The target is the bacterial small ribosomal subunit protein bS6.

Target sequence: MNYYENLLVLDSSLDEKALNDAVDRVKNVILKKGGEILKAENWGLNKLAYVLKKHKKGVYMLLVFKAPPATIADLEKFFKVLDPLIKFLIIKLTRKQIEAVENSIVEAENKKVEAEAESNKTETAPAVEEG

Starting binder sequence: SDEVKLKLEMLLEKAIRVLSRDIAAAARIVEQIEDIMEENGNDDVDAVKEFRKELKEFAEENGGDDDDDDDDEEAFVRKGKIFLMNLEANIESQ

A model of the two together, with the target as the first chain:
Amino acid sequence: MNYYENLLVLDSSLDEKALNDAVDRVKNVILKKGGEILKAENWGLNKLAYVLKKHKKGVYMLLVFKAPPATIADLEKFFKVLDPLIKFLIIKLTRKQIEAVENSIVEAENKKVEAEAESNKTETAPAVEEG
Amino acid sequence: SDEVKLKLEMLLEKAIRVLSRDIAAAARIVEQIEDIMEENGNDDVDAVKEFRKELKEFAEENGGDDDDDDDDEEAFVRKGKIFLMNLEANIESQ
Repeated sequence: MNYYENLLVLDSSLDEKALNDAVDRVKNVILKKGGEILKAENWGLNKLAYVLKKHKKGVYMLLVFKAPPATIADLEKFFKVLDPLIKFLIIKLTRKQIEAVENSIVEAENKKVEAEAESNKTETAPAVEEG
Repeated sequence: SDEVKLKLEMLLEKAIRVLSRDIAAAARIVEQIEDIMEENGNDDVDAVKEFRKELKEFAEENGGDDDDDDDDEEAFVRKGKIFLMNLEANIESQ
């Protein structure tokens, strides 16, 4: 299992449902190989601060995932037939980048647990404010 | 040429990998990209010069004293990856 970052540029004319459908198809290629999606972020419409002569506007999606290395060839083959995909990049993550991703996932889970605990505390907490 | 194209693609991928870890190192790689593009008359070299300048400015700020800029750094790194990815795609299409 290797960790990868996959940055996708998708047609900006897609509505949100079509965008999500395209991303889900990419995720399914990864999942079918026994991979796991660790992070999926919509980076939105890109306004380039640095002007390139040949630039199509797109919606930028970040996927971070772990998968067998053979998955990369499958993704690249699939990307050739994914019509709304303008551009893609797949990068193998370093150990430091893997640690950062794992920490961000743990932080998100801790926030979720804290929110659930705070909700439960409000429902079941002693009536200190009442006393 | 194909050799120049391949070297630019290699450097661009390296810059993207390094950008979220070490902005100063990314600046040095982007400077190499800039030099190659300038030698070969690439029309997008001015954009690369501007990005390199911002990389160096950001590295000086974040290497120093500003502790509250994690969100600003994250946003800058995203913008940088988007730019480098577009530049790589332009290089590949040539």

Every structure here is computed, and every rise, fall or lack of change in affinity is a prediction rather than a measurement.

The first mutant changes the starting binder by S20->E/F51->L/N86->D, and predicted affinity falls. Originally, S20 hydrogen-bonds to target Q97, F51 rests against target Y50, and N86 hydrogen-bonds to target Y60. The mutant cannot be placed reliably on the target, so the responsible change is unknown. The starting binder remains the current lead.

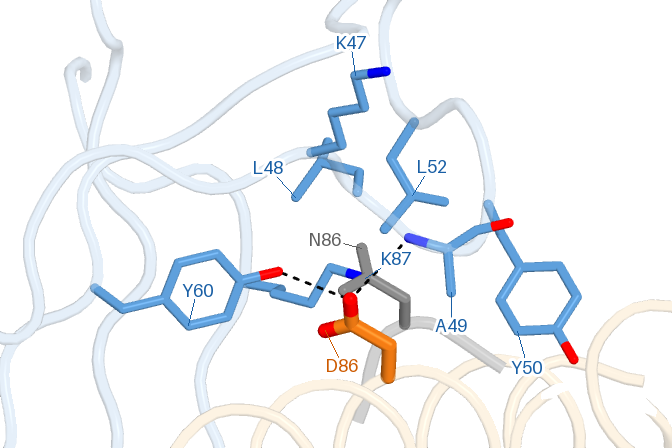
N86->D near target L48, Y50 and Y60, with the old side chain gray, the new one orange and target residues blue. Throughout, dashed lines are the polar contacts of just the one model drawn; only those that persist from model to model count as bonds in the text.

With I16->L/I82->Y/A89->K, predicted affinity falls. In the current lead, I16 touches target L89 and I91, I82 nestles against target W43, N46 and Y60, and A89 grazes target K87. Tyrosine may crowd its neighbors, or the new lysine may repel target K87, but the modelled binding mode is too uncertain to tell.

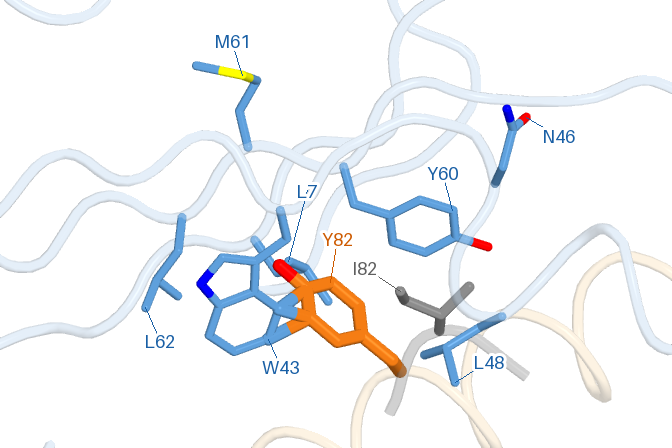
I82->Y beside target W43, N46 and Y60.

A47->V/N86->I lowers predicted affinity. Valine adds bulk where binder A47 meets target Y50, and isoleucine cannot make the side-chain hydrogen bond to target Y60. Either could matter, since no dependable pose emerges.

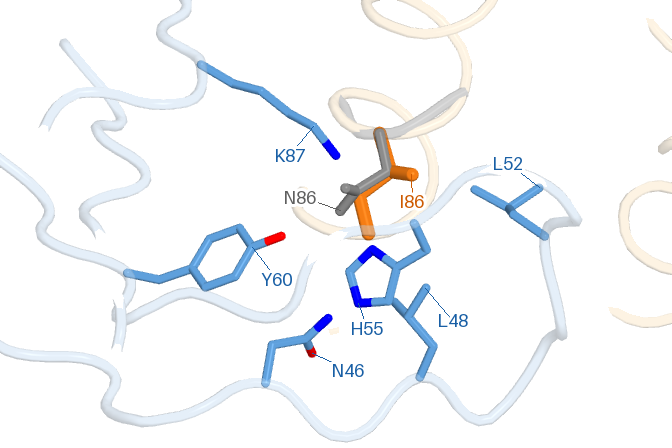
N86->I overlaid on the earlier pose, near target L48, L52 and Y60.

Predicted affinity falls for A47->M/I82->T, and the binder's placement is uncertain. Methionine lengthens the side chain facing target Y50. Threonine is smaller and more polar than isoleucine, and may cover target W43 and Y60 less well.

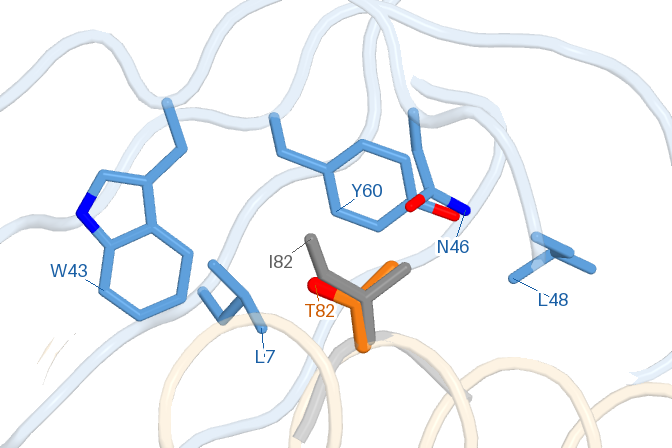
I82->T overlaid on the earlier pose, near target W43, N46 and Y60.

The mutant D43->E/D44->M/I82->Y sees predicted affinity drop. In the current lead, D43 touches target K53, while D44 contacts target L52 and hydrogen-bonds to the K53 backbone. No trustworthy pose results. Tyrosine at binder position 82 has now appeared in two unfavorable combinations, which casts suspicion on it without isolating it.

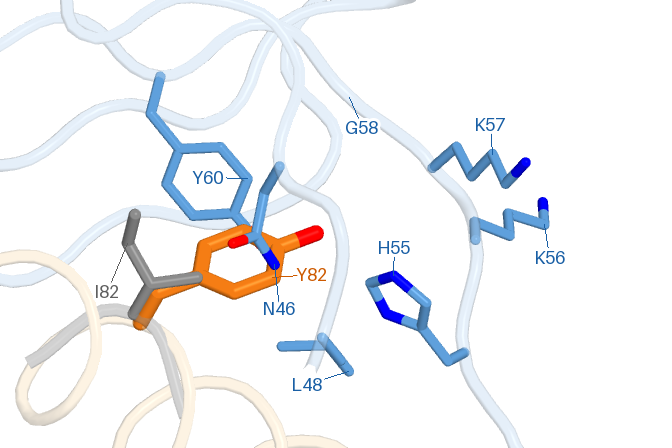
I82->Y overlaid on the earlier pose, near target N46, L48 and Y60.

For A47->V/I82->G/N86->D, predicted affinity falls, with no well-defined complex. Glycine removes the side chain that lay against target W43, N46 and Y60, and tends to destabilize helices. That is a plausible cause, though both other changes have also appeared in unfavorable mutants.

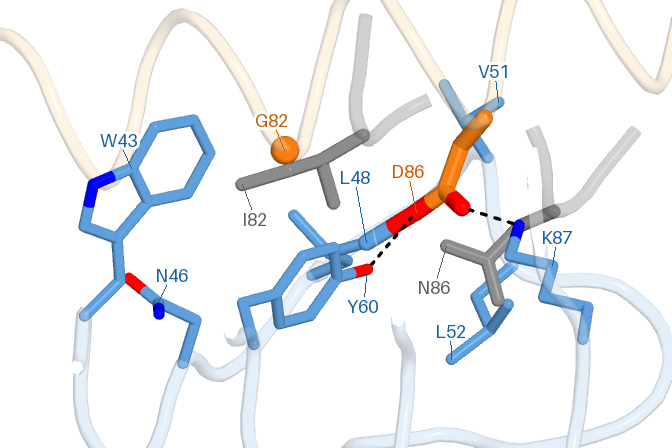
N86->D and I82->G near target W43, N46 and Y60.

R21->Q/A47->F leaves predicted affinity about the same. Binder position 21 only brushes target T94 before and after. The pose shifts, binder positions 47, 50 and 51 lose target Y50, and D44 loses its hydrogen bond to target K53. These contacts therefore seem dispensable. The changes are not kept.

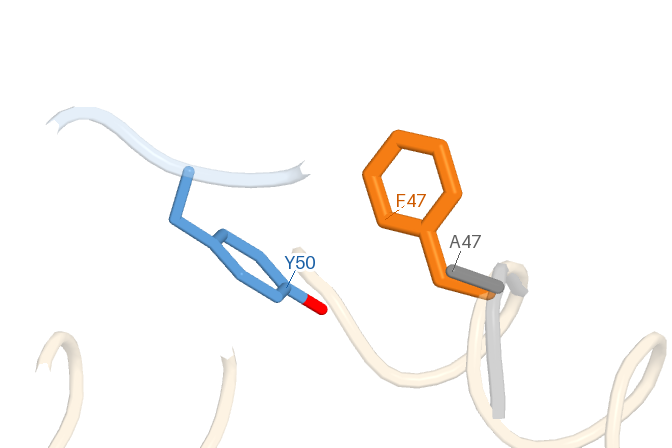
A47->F and target Y50, with the old binder overlaid on the new pose.

On making A47->W/R78->V, predicted affinity falls, and the pose becomes unreliable. Valine cannot reproduce the salt bridge from binder R78 to target E41, and has less reach toward target W43. Tryptophan may also be awkward beside target Y50, although phenylalanine was tolerated there.

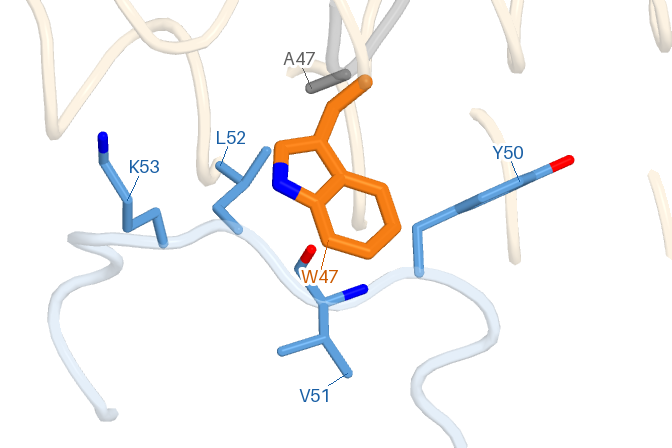
A47->W near target Y50, V51, L52 and K53.

Predicted affinity holds roughly steady with E13->R/L87->T. Binder position 13 gives up its contact with target L89, and position 87 its faint touch on target L52. Binder D44 and E50 also disengage, again suggesting that their helix contributes little. The starting binder stays the current lead.

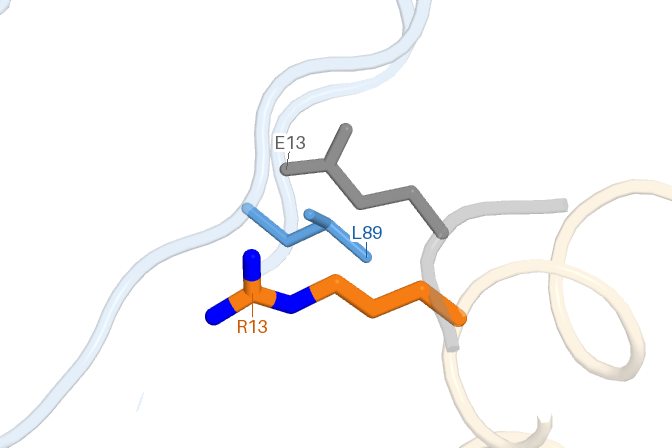
E13->R beside target L89.

With R78->K/A89->I, predicted affinity rises sharply. Where binder A89 only grazed target K87, isoleucine fits against target V9, I86 and K87. Binder K78 keeps the contact with target W43 but loses the salt bridge to E41. Elsewhere, binder K79 reaches target A49, E92 reaches target K87, and the I82 backbone replaces N86 in hydrogen-bonding to target Y60. Filling a hydrophobic patch is the likeliest explanation, though neither change is tested alone. This mutant becomes the current lead.

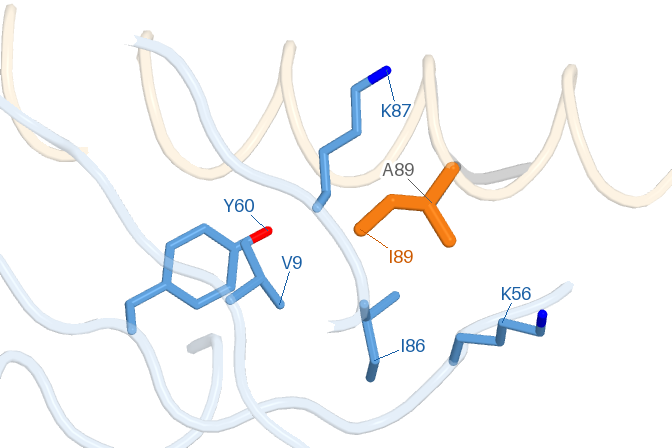
A89->I near target V9, I86 and K87, with the old binder overlaid on the new pose.

D43->E/N90->Y brings predicted affinity down. Binder position 43 loses its contact with target K53, position 90 loses its hydrogen bond to the target K54 backbone, and neither new side chain finds a stable partner. Binder D44, A47 and E50 also lose contacts, and the restored bond from N86 to target Y60 apparently does not compensate.

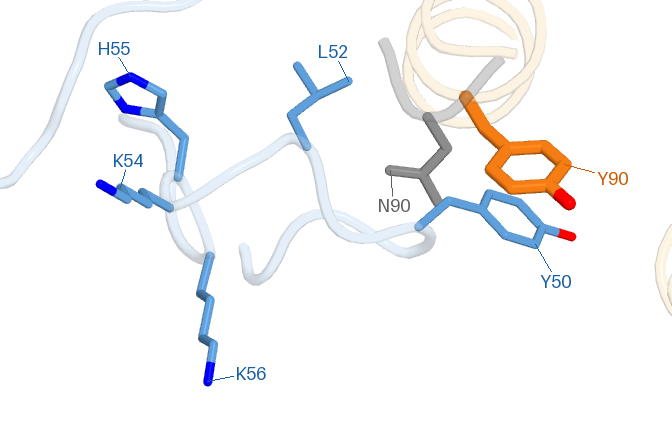
N90->Y near target L52, K54 and H55.

Predicted affinity falls steeply for M85->Y/N90->W, which has no credible pose. In the current lead, M85 lies among target L7, Y60, K87 and L89. A rigid ring may fit there less well than flexible methionine. Tryptophan at binder position 90, replacing the hydrogen bond to target K54, could equally be responsible.

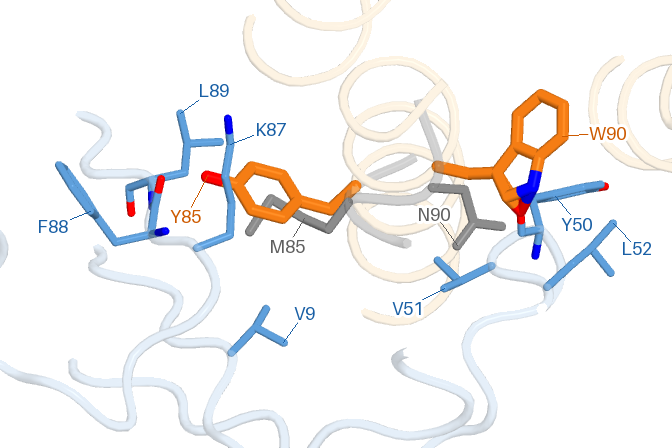
M85->Y and N90->W near target Y50, L52, K87 and L89.

R17->T/D69->F raises predicted affinity. Threonine keeps arginine's contact with target I91 but gives up a hydrogen bond to the target I90 backbone. Binder position 69 has no lasting target contact in either form, so the contacts do not explain the gain. Both changes enter the current lead.

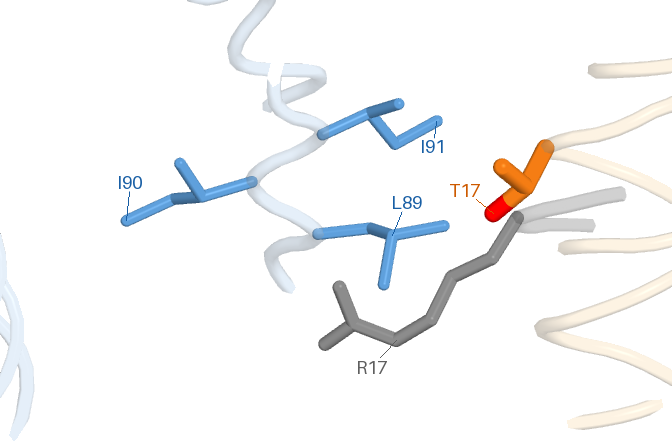
R17->T beside target L89, I90 and I91.

With F83->N/N86->L, predicted affinity falls sharply, and the binding mode is unresolved. In the current lead, F83 lies against target Y50 and L52, and N86 against target L48 and L52. The mutant swaps the polar and hydrophobic character of these sites, possibly losing both aromatic packing and a useful hydrogen-bonding group.

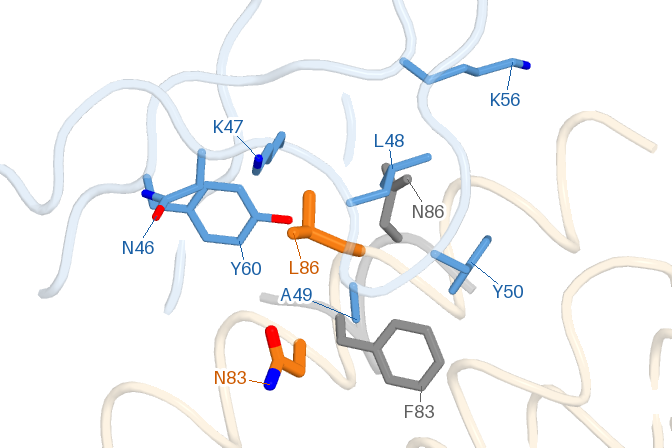
N86->L and F83->N near target L48, Y50 and Y60.

Predicted affinity rises with E13->D/S20->G/D44->M. Binder D13 still touches target L89 but lacks the salt bridge that E13 made to target K87 in the current lead. Binder G20 hydrogen-bonds to target Q97 through its backbone. M44 lets go of target L52 and K53, while binder D43, F51 and N90 lose contacts too. These losses do not account for the gain, though they suggest that gripping target Y50 through K54 is not essential. All three changes carry into the current lead.

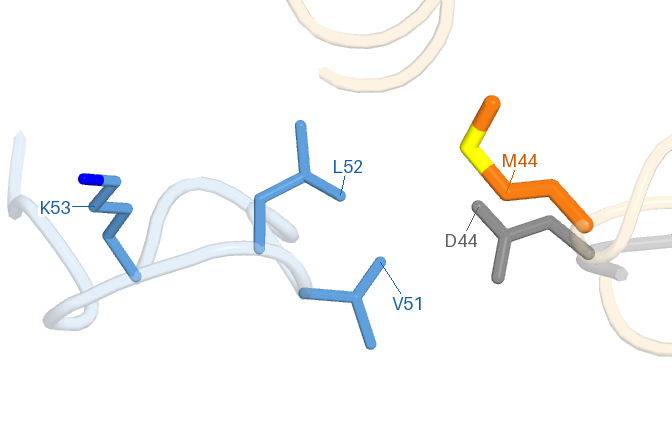
D44->M near target V51, L52 and K53.

E60->R/G63->P makes no real difference to predicted affinity. Neither binder position engages the target before or after, which probably explains why a charge reversal and a stiffer loop are tolerated. The current lead stands.

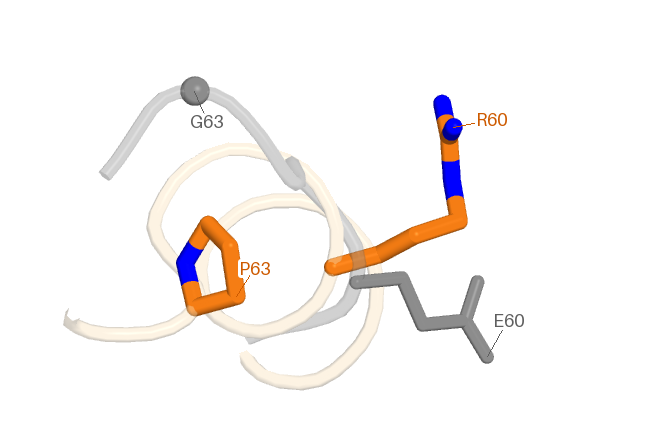
E60->R and G63->P, with no target residue close enough to draw.

For L6->A/I16->V/L19->I, predicted affinity is essentially unchanged. Binder V16 touches target L89 as isoleucine did, and positions 6 and 19 remain off the interface. Binder E92 loses its packing against target K87 at no evident cost. The changes are not kept.

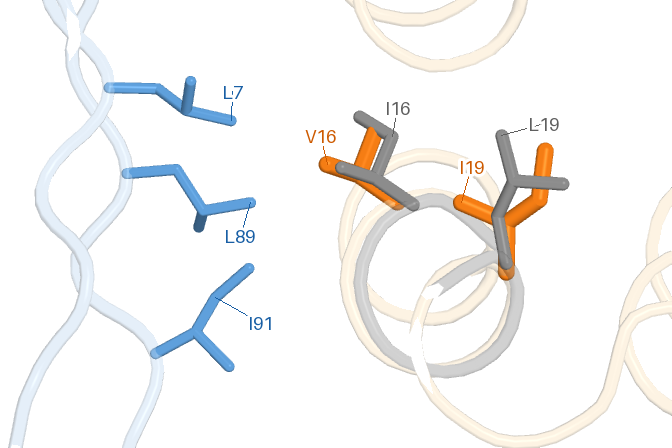
I16->V and L19->I near target L7, L89 and I91.

The best design overall is thus the starting binder with E13->D/R17->T/S20->G/D44->M/D69->F/R78->K/A89->I. Its predicted affinity is far above the start's, and its interface is modelled with confidence.

Final binder sequence: SDEVKLKLEMLLDKAITVLGRDIAAAARIVEQIEDIMEENGNDMVDAVKEFRKELKEFAEENGGDDDDFDDDEEAFVKKGKIFLMNLEINIESQ

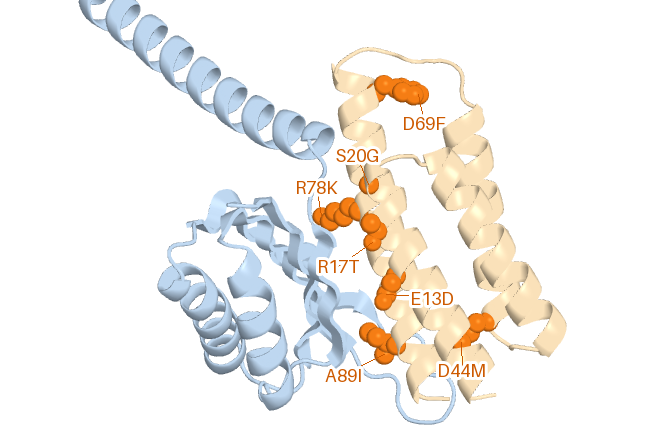
The final complex, with the target pale blue, the binder pale orange and side chains that differ from the start as orange spheres.

The predictions favor a binder whose fourth helix lays aliphatic side chains across the target's strands. Binder I82 covers target W43, N46 and Y60, M85 covers target L7, Y60 and K87 through L89, and I89, part of the largest gain, meets target V9, I86 and K87. Polar groups border this core. Binder K78 rests on target W43, K81 pairs with target E5, E88 and E92 pair with target K87, and N86 hydrogen-bonds to the target K47 backbone.

The binder's first helix provides a second contact surface, where modest side chains suffice. D13 and I16 touch target L89, T17 touches target I91, and G20 and R21 hydrogen-bond to target Q97. Contacts from the third helix to target Y50 through K53 appear optional.

The predictions argue against replacing binder I82 or N86, putting aromatic rings at binder positions 85 and 90, and placing a polar residue at 83, valine at 78 or lysine at 89. Each of these appeared only alongside other changes, so the cautions are inferences from combinations.